Designing a Minibinder Against a Fusobacterium Ankyrin Repeat Protein: An Annotated Walk-Through

The target is an ankyrin repeat domain-containing protein from the bacterium Fusobacterium, and the sequence shown may be only one domain of it. Ankyrin repeats are short helical units that stack side by side and often serve as surfaces for binding other proteins.

Target sequence: MAKRVIQTFLKKGGIDFDKRDKYGNTFFMYICLKSYKDITKLILESGADISIKDNQEHKAIDYATANDLRDIISILTSDIT

The binder is a 65-residue minibinder, a small helical protein.

Starting design: SPVELTDKEIEDIADTILSGTKEQVKNAIRRALRSVEPEDWPEVLAQIAGMGPRLAAIVEEVKAE

This is the structural model for those sequences.
């Protein structure tokens, strides 16, 4: 059910994907950890900064690697531009 | 257990978040959170906070409740 809520809100536009919460995590990092592949691709295509580090100095790719999220790793390492 | 919402209800929540008064926005955020599991709250809240500094501040008020 959360995916439907997130997708509906994304259609409204105007979201700062690079805004960091109190842990330094971005919306994009949470999406990657939930393995929402289509949403991950969409946010990347919209220009999200994949190099942002959280308060533990971890990037989205570091979390995907640590959790063995193969499809997310593939998306994050592919040349989408 | 999470409250099931229709697509129209989710759309109405989104419209309220973008255009409502502070209290209307708070109620819309609470309604969105009740529709998902608590482990999904971080990404829903992060998304809303990314819509602007006013909404980020409102999200922080809801989190403090």
């Amino acid at each position: 059910m959360a995916k439907r809520v997130i997708q509906t809100f994304l259609k409204k536009g105007g979201i700062d994907f690079d805004k960091r919460d109190k842990y330094g995590n971005t919306f994009f990092m949470y999406i990657c950890l939930k393995s929402y592949k289509d949403i991950t691709k969409l946010i990347l295509e919209s220009g999200a900064d994949i190099s942002i580090k959280d308060n533990q100095e971890h990037k989205a790719i570091d979390y995907a690697t640590a959790n063995d999220l193969r499809d997310i790793i593939s998306i994050l390492t592919s040349d989408i531009t | 257990s999470p409250v099931e919402l229709t697509d129209k209800e989710i759309e109405d929540i989104a419209d309220t978040i973008l255009s409502g008064t502070k209290e209307q926005v708070k109620n819309a955020i609470r309604r969105a959170l009740r529709s998902v599991e608590p482990e999904d709250w971080p990404e829903v809240l992060a998304q809303i906070a990314g819509m602007g500094p006013r909404l980020a501040a409102i999200v922080e008020e809801v989190k403090a409740e």

Every structure described here, and every gain, loss or tie, is a computer prediction; nothing has been measured at the bench.

The site on the target combines greasy and charged features. Phe9, Phe27, Tyr30, Ile6 and Val5 offer hydrophobic and aromatic surface, while Arg4, Lys12 and Lys34 add positive charge around it. Loop residues such as Met1, Ile15 and Asp16 complete the site.

The starting binder meets this surface mainly with its helices 1 and 3. On helix 1, Ile10, Ile13 and Ile17 supply greasy contacts, while Asp7, Glu11 and Asp15 form salt bridges with the target's Arg4 and Lys12. On helix 3, Glu43, Gln47, Ile48 and Met51 face the target, and Gly50 comes close enough for a backbone-to-backbone hydrogen bond with Asp16.

Each round below starts from the best design so far, and its substitutions are carried forward only if the new version ranks better.

1. The first round pairs Ala14Leu on helix 1 with Glu43Trp on helix 3. The double variant ranks far worse. In the starting design, Ala14 touches the target's Phe9 and Lys12, while Glu43 lies against Ile6, Phe27 and Tyr30 and forms a salt bridge with Lys34. With both changes in place, the model no longer settles on a dependable placement for the binder. Two larger side chains may crowd a close-fitting interface, but the pair cannot show which one matters more.

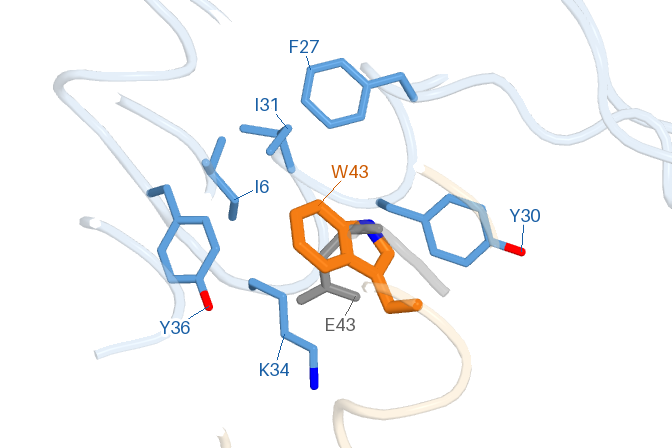
Glu43Trp near the target's Ile6, Phe27, Tyr30 and Lys34, with the old side chain in gray, the new one in orange and the target's residues in blue. Dashes in these pictures mark polar contacts in a single prediction; a bond that most other predictions lack is treated as absent in the text.

2. Round 2 makes two substitutions on helix 1, Asp7Trp and Ile10Gln. Together they are predicted to diminish binding greatly. Asp7 had a salt bridge with the target's Arg4, and Ile10 packed against Arg4, Val5 and Thr8. The variant has no reliable predicted pose. Tryptophan cannot replace the negative charge, and glutamine is more polar than isoleucine, so either change could plausibly contribute.

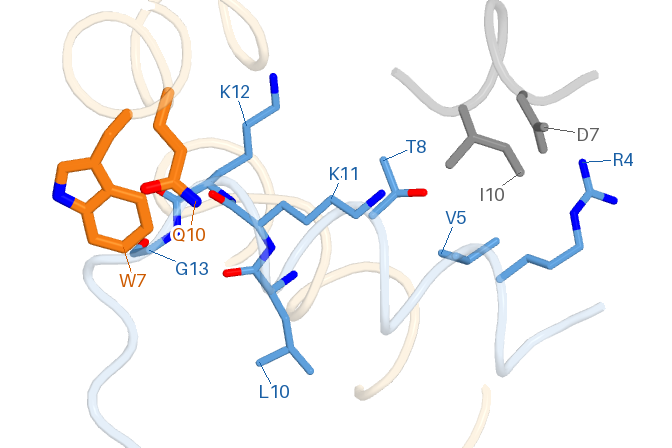
Ile10Gln and Asp7Trp near the target's Arg4, Val5 and Thr8, with the variant laid onto the earlier design's pose.

3. Next come Ile10Tyr on helix 1 and Met51Phe on helix 3. This combination, too, ranks far worse. Ile10 starts out against the target's Arg4, Val5 and Thr8, and Met51 against Phe9 and Ile15. Neither set of contacts can be followed into the variant, because its predicted placement is uncertain. Tyrosine's bulk may be hard to fit at position 10, though this pair cannot separate its effect from that of Phe51.

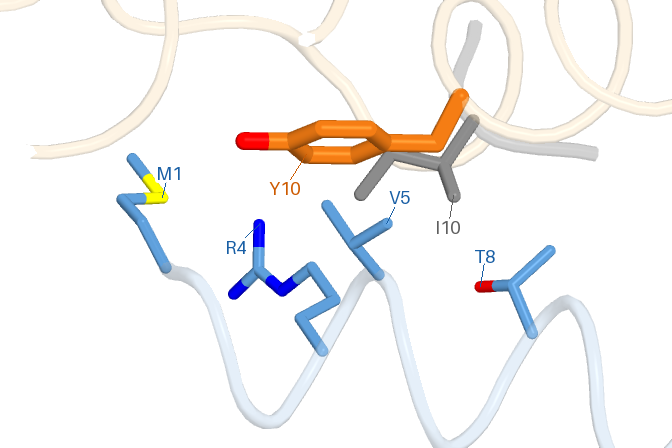
Ile10Tyr near the target's Met1, Arg4, Val5 and Thr8.

4. Round 4 joins Thr6Gly, in the loop before helix 1, to Ile10Met. The outcome is again a large drop in rank. Thr6 has only a slight contact with the target's Arg4, whereas Ile10 is well packed, and the model loses confidence in the whole arrangement. Methionine is also hydrophobic, so loss of greasy character does not explain the result. Glycine's added flexibility in the loop may play a part, but the two effects remain tangled.

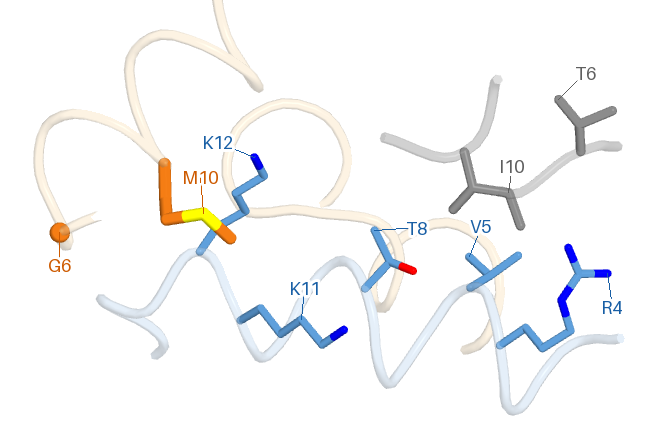
Ile10Met and Thr6Gly near the target's Arg4, Val5 and Thr8, with the variant laid onto the earlier design's pose.

5. Ile10Trp now tests position 10 by itself. It is expected to hurt binding badly. Isoleucine's contacts with the target's Arg4, Val5 and Thr8 give way to a prediction with no trustworthy pose. Since this is the only change, the loss belongs to the tryptophan, and its much larger side chain is the likeliest reason.

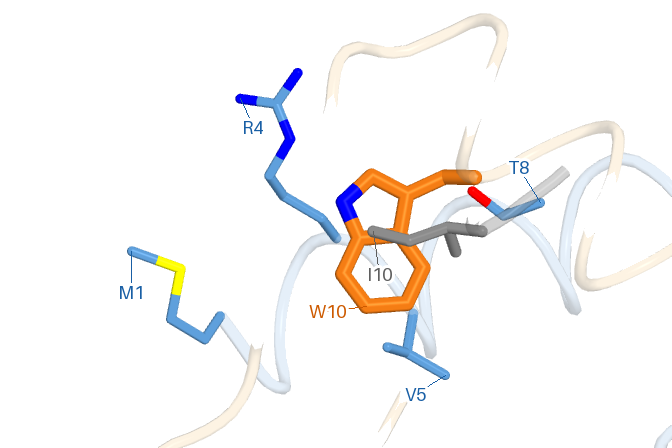
Ile10Trp near the target's Met1, Arg4, Val5 and Thr8.

6. Glu43Phe returns to the middle of helix 3 as a single substitution. It ranks far worse than the best design so far. Glu43 both packs among the target's Ile6, Phe27 and Tyr30 and pairs its charge with Lys34. Phenylalanine might seem at home beside aromatic residues, yet the binder's predicted position becomes unreliable. The lost charge pair and the added bulk are both possible causes.

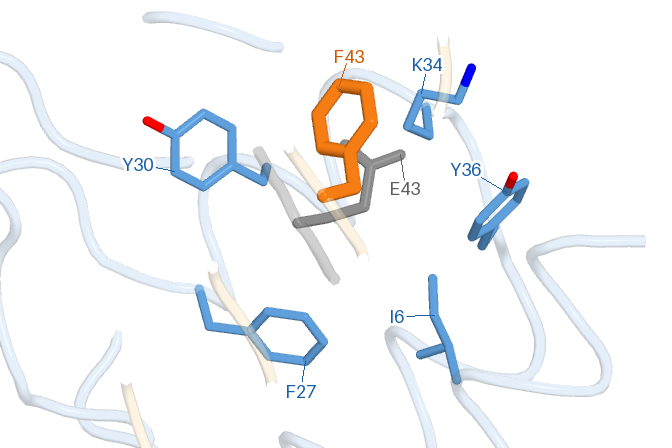
Glu43Phe near the target's Ile6, Phe27, Tyr30 and Lys34.

7. Ile48Tyr changes a helix 3 residue that rests on the target's Phe9. Predicted binding falls sharply. The new side chain is aromatic, like its neighbor, but no firm pose emerges in which to see the two meet. Tyrosine is larger than isoleucine and carries a polar hydroxyl, and one or both features may suit this spot poorly.

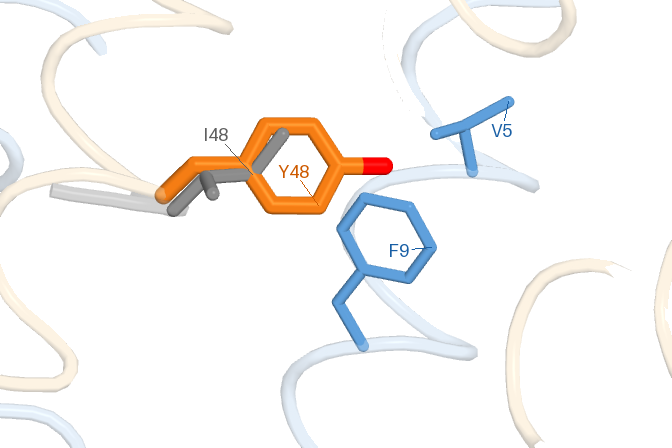
Ile48Tyr near the target's Val5 and Phe9, with the variant laid onto the earlier design's pose.

8. In round 8 the substitution is Gly50Lys, on helix 3. The variant ranks far worse. Gly50 has no side chain beyond a hydrogen, and its backbone shares a hydrogen bond with the backbone of the target's Asp16. Adding a long lysine leaves the model without a confident placement, perhaps because there is little room for a side chain where the two backbones meet.

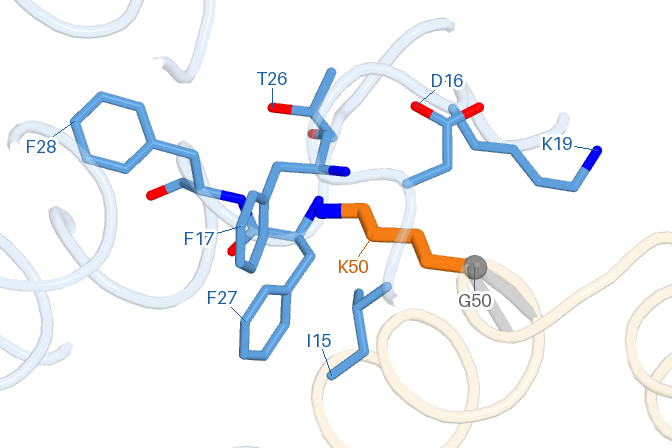
Gly50Lys near the target's Ile15, Asp16 and Lys19, with the variant laid onto the earlier design's pose.

9. Gly50Arg tries the other long, positively charged residue at the same position. It, too, is predicted to weaken binding severely. The starting contact is the same backbone pairing with the target's Asp16, and once more the variant's pose cannot be trusted. Bulk remains a reasonable explanation, although both replacements also bring positive charge, so the two properties are not separated.

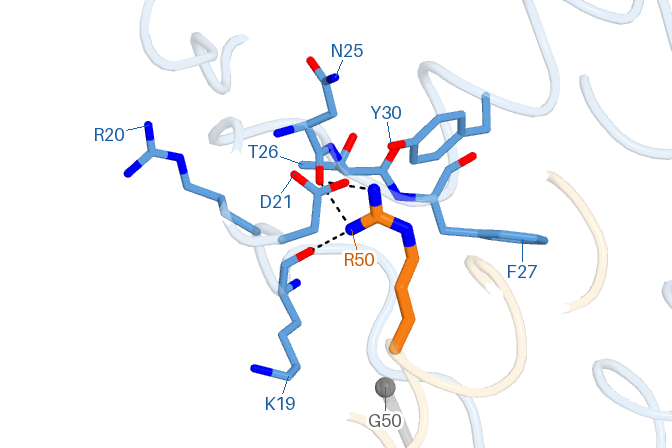
Gly50Arg near the target's Lys19, Asp21, Phe27 and Tyr30.

10. Round 10 combines Ala14Pro on helix 1 with Ile48Leu on helix 3. The pair ranks far worse. Ala14 touches the target's Phe9 and Lys12, and Ile48 also sits on Phe9; neither contact can be traced in the variant's uncertain model. Proline commonly disrupts helices, which makes it the more obvious suspect, since leucine is close to isoleucine in size and greasiness. The pairing leaves that unproven.

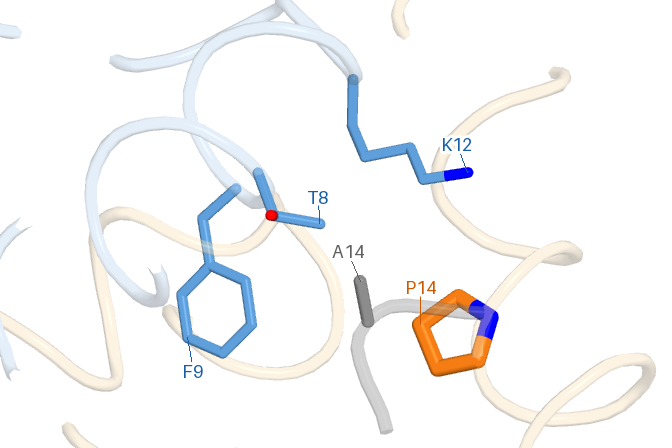
Ala14Pro near the target's Thr8, Phe9 and Lys12, with the variant laid onto the earlier design's pose.

11. Ile17Asn alters helix 1 alone. The substitution is expected to hurt strongly. Ile17 packs against the target's Phe9, a greasy partner for a greasy side chain. Asparagine is polar and offers much less hydrophobic surface, a plausible reason why the predicted complex loses its definition.

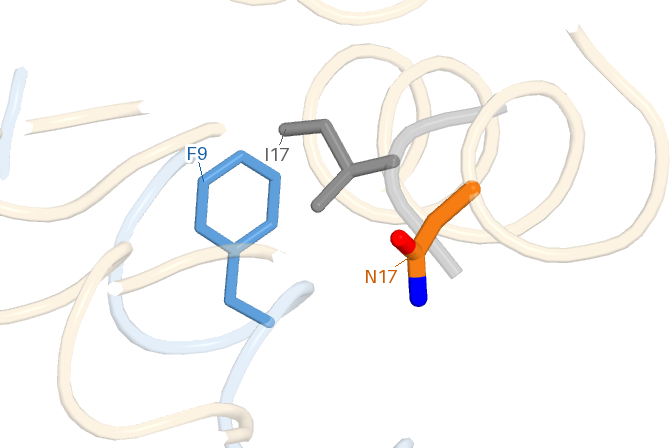
Ile17Asn near the target's Phe9, with the variant laid onto the earlier design's pose.

12. Leu5Ile, in the loop before helix 1, is joined by Glu43Leu on helix 3. The result ranks worse, a plain loss rather than a collapse. This time the pose is clear enough to read. Ile5 keeps the backbone hydrogen bond to the target's Arg4. Leu43 still packs on Ile6, Phe27, Tyr30 and Lys34 and adds Ile31, but the salt bridge with Lys34 is gone. Nearby, Glu39 loses its backbone hydrogen bond to Lys34, Pro42 its contact with Tyr30, and Ala46 its contact with Phe27. These neighboring losses may outweigh the greasy gain, though the two substitutions are not tested apart.

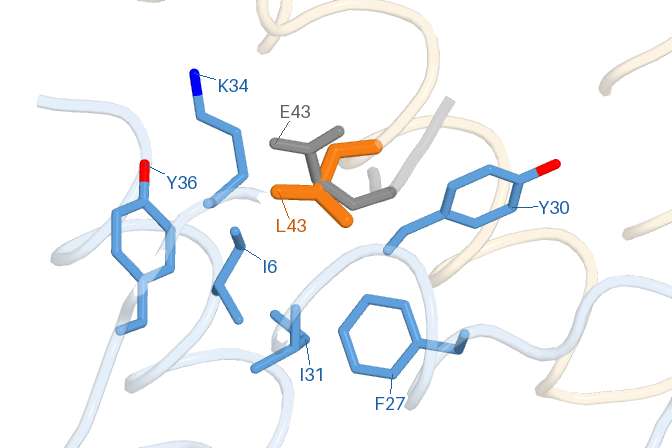
Glu43Leu near the target's Ile6, Phe27, Tyr30, Ile31 and Lys34.

13. Glu43His puts a smaller, polar ring at position 43. It ranks far worse. Glutamate's negative charge had matched the target's Lys34, and histidine cannot supply that charge. The model gives no dependable pose, so it is unclear which of the old packing contacts, if any, survive.

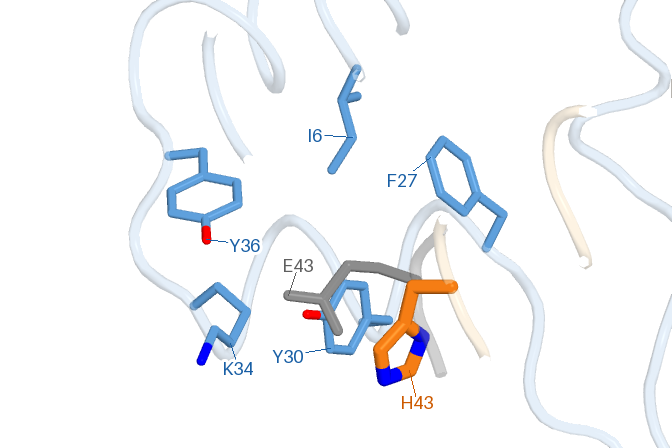
Glu43His near the target's Ile6, Phe27, Tyr30 and Lys34.

14. Pro42Phe, one position earlier on helix 3, is also predicted to diminish binding greatly. Here the contacts remain readable. Phe42 still packs on the target's Tyr30, as proline did, but Glu43 no longer packs on Ile6 or Tyr30, and Ala46 loses Phe27. The larger ring probably disturbs its neighbors, keeping one contact at the expense of several.

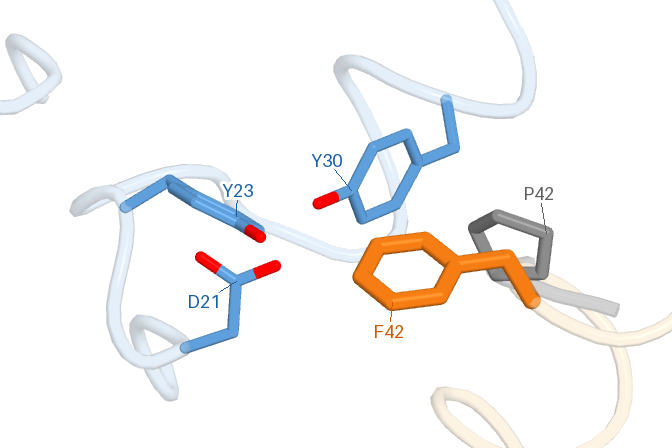
Pro42Phe near the target's Asp21, Tyr23 and Tyr30.

15. Leu5Phe revisits the loop before helix 1, this time alone. It ranks far worse. Leu5 uses its backbone to hydrogen-bond to the target's Arg4, so the swap does not directly remove the bonding group. Even so, the binder's predicted placement becomes unreliable. Phenylalanine's extra bulk may be the problem, but the contacts do not settle it.

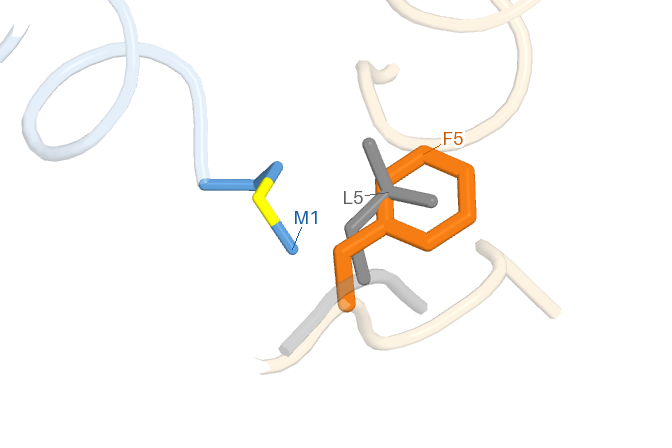
Leu5Phe near the target's Met1.

16. Round 16 changes helix 3 twice, with Glu43Val and Met51Phe. The pair ranks better and becomes the best design so far, so both substitutions are carried forward. Val43 gives up the salt bridge with the target's Lys34 but packs on Ile6, Phe27, Tyr30 and Ile31. Phe51 keeps Met51's contacts with Phe9 and Ile15 and adds Lys12. Glu39 loses its backbone hydrogen bond to Lys34. The added greasy contact may outweigh the lost polar ones, but neither substitution can claim the gain alone.

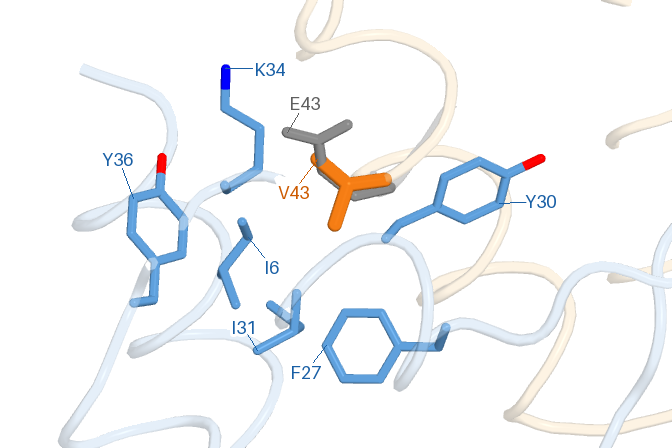
Glu43Val near the target's Ile6, Phe27, Tyr30, Ile31 and Lys34.

17. Built on that new best, Ile48Lys places a charged side chain on helix 3. It is expected to hurt binding badly. Ile48 rests against the target's Phe9, and no confident pose survives its replacement. A positive charge is a poor substitute for greasy surface beside an aromatic ring, which likely accounts for the loss.

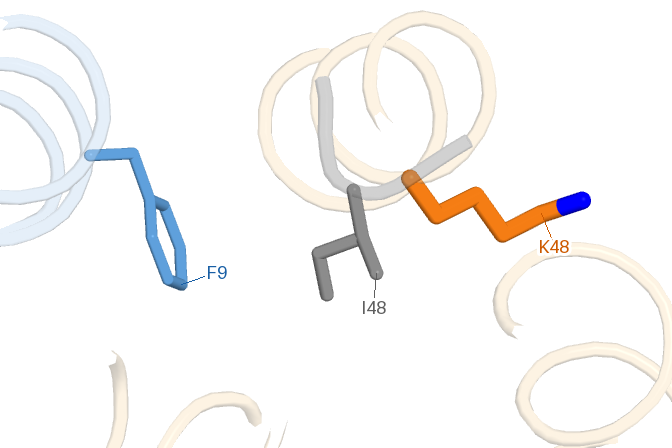
Ile48Lys near the target's Phe9.

18. Thr6Asp, in the loop, is paired with Ile48Val, on helix 3. The variant ranks about level with the best design so far, so neither substitution is carried forward. Val48 continues to pack on the target's Phe9, and Asp6 makes the same slight contact with Arg4 that threonine did. Valine is only a little smaller than isoleucine and just as greasy, consistent with so little change.

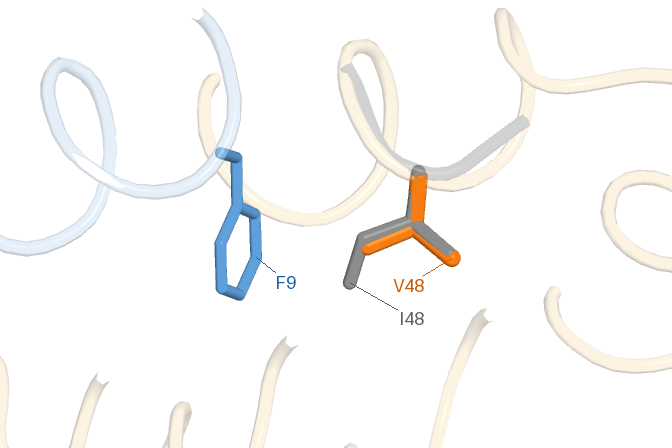
Ile48Val near the target's Phe9.

19. Gln47Ala shortens a side chain on helix 3. It ranks better and is carried forward as the new best. On paper it loses a good deal: Gln47's side chain hydrogen-bonds to the backbone of the target's Ile6 and packs on Ile6, Phe9, Ile15 and Phe27, whereas Ala47 keeps only Phe27. Val43 does gain a contact with Lys34. The contacts alone do not explain the improvement; one possibility is that burying a polar amide in greasy surroundings costs more than it returns.

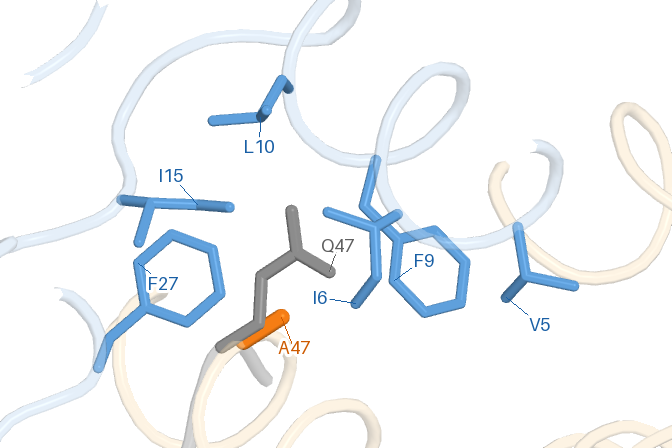
Gln47Ala near the target's Ile6, Phe9, Ile15 and Phe27.

The overall best is therefore the starting design with Glu43Val, Gln47Ala and Met51Phe. It ranks far better than the start, and its predicted interface is confident.

Final design: SPVELTDKEIEDIADTILSGTKEQVKNAIRRALRSVEPEDWPVVLAAIAGFGPRLAAIVEEVKAE

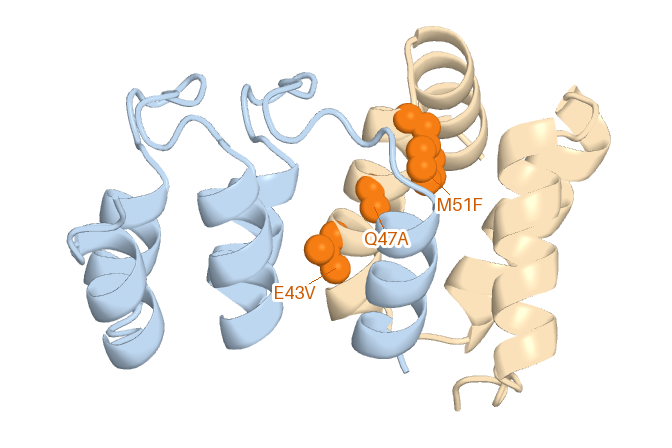
The whole final complex, with the target in pale blue, the binder in pale orange and the side chains that differ from the start as orange spheres.

What does this target want from a binder? The predictions favor a greasy helix 3 set against the target's aromatic patch. Position 43 does well with compact valine, at least alongside Phe51; phenylalanine and histidine fail there alone, and tryptophan and leucine fail in combinations. Position 47 favors small alanine over glutamine. Position 51 accepts phenylalanine together with Val43, although the same residue appears in a losing pair with Tyr10. Position 48 calls for a compact greasy residue against Phe9: isoleucine serves, valine appears equivalent, and tyrosine and lysine do not. Gly50 is best left without a side chain, and Pro42 should not become phenylalanine.

On helix 1, isoleucine is the safest choice at positions 10 and 17. Tryptophan at 10 and asparagine at 17 each fail alone, while the other replacements at 10 were tested only in pairs. Ala14 is best kept, though leucine and proline were likewise never tried there alone. In the loop, Leu5 should not become phenylalanine.

Around this greasy core, acidic residues suit the target's positive charges: Asp7 pairs with Arg4, Glu11 and Asp15 with Lys12, and Asp40 with Lys34. Only Asp7 was changed, and only alongside Ile10, so keeping these pairs is a sensible inference rather than a tested rule. The main things to avoid are bulky side chains where the fit is close, and polar or charged ones facing Phe9.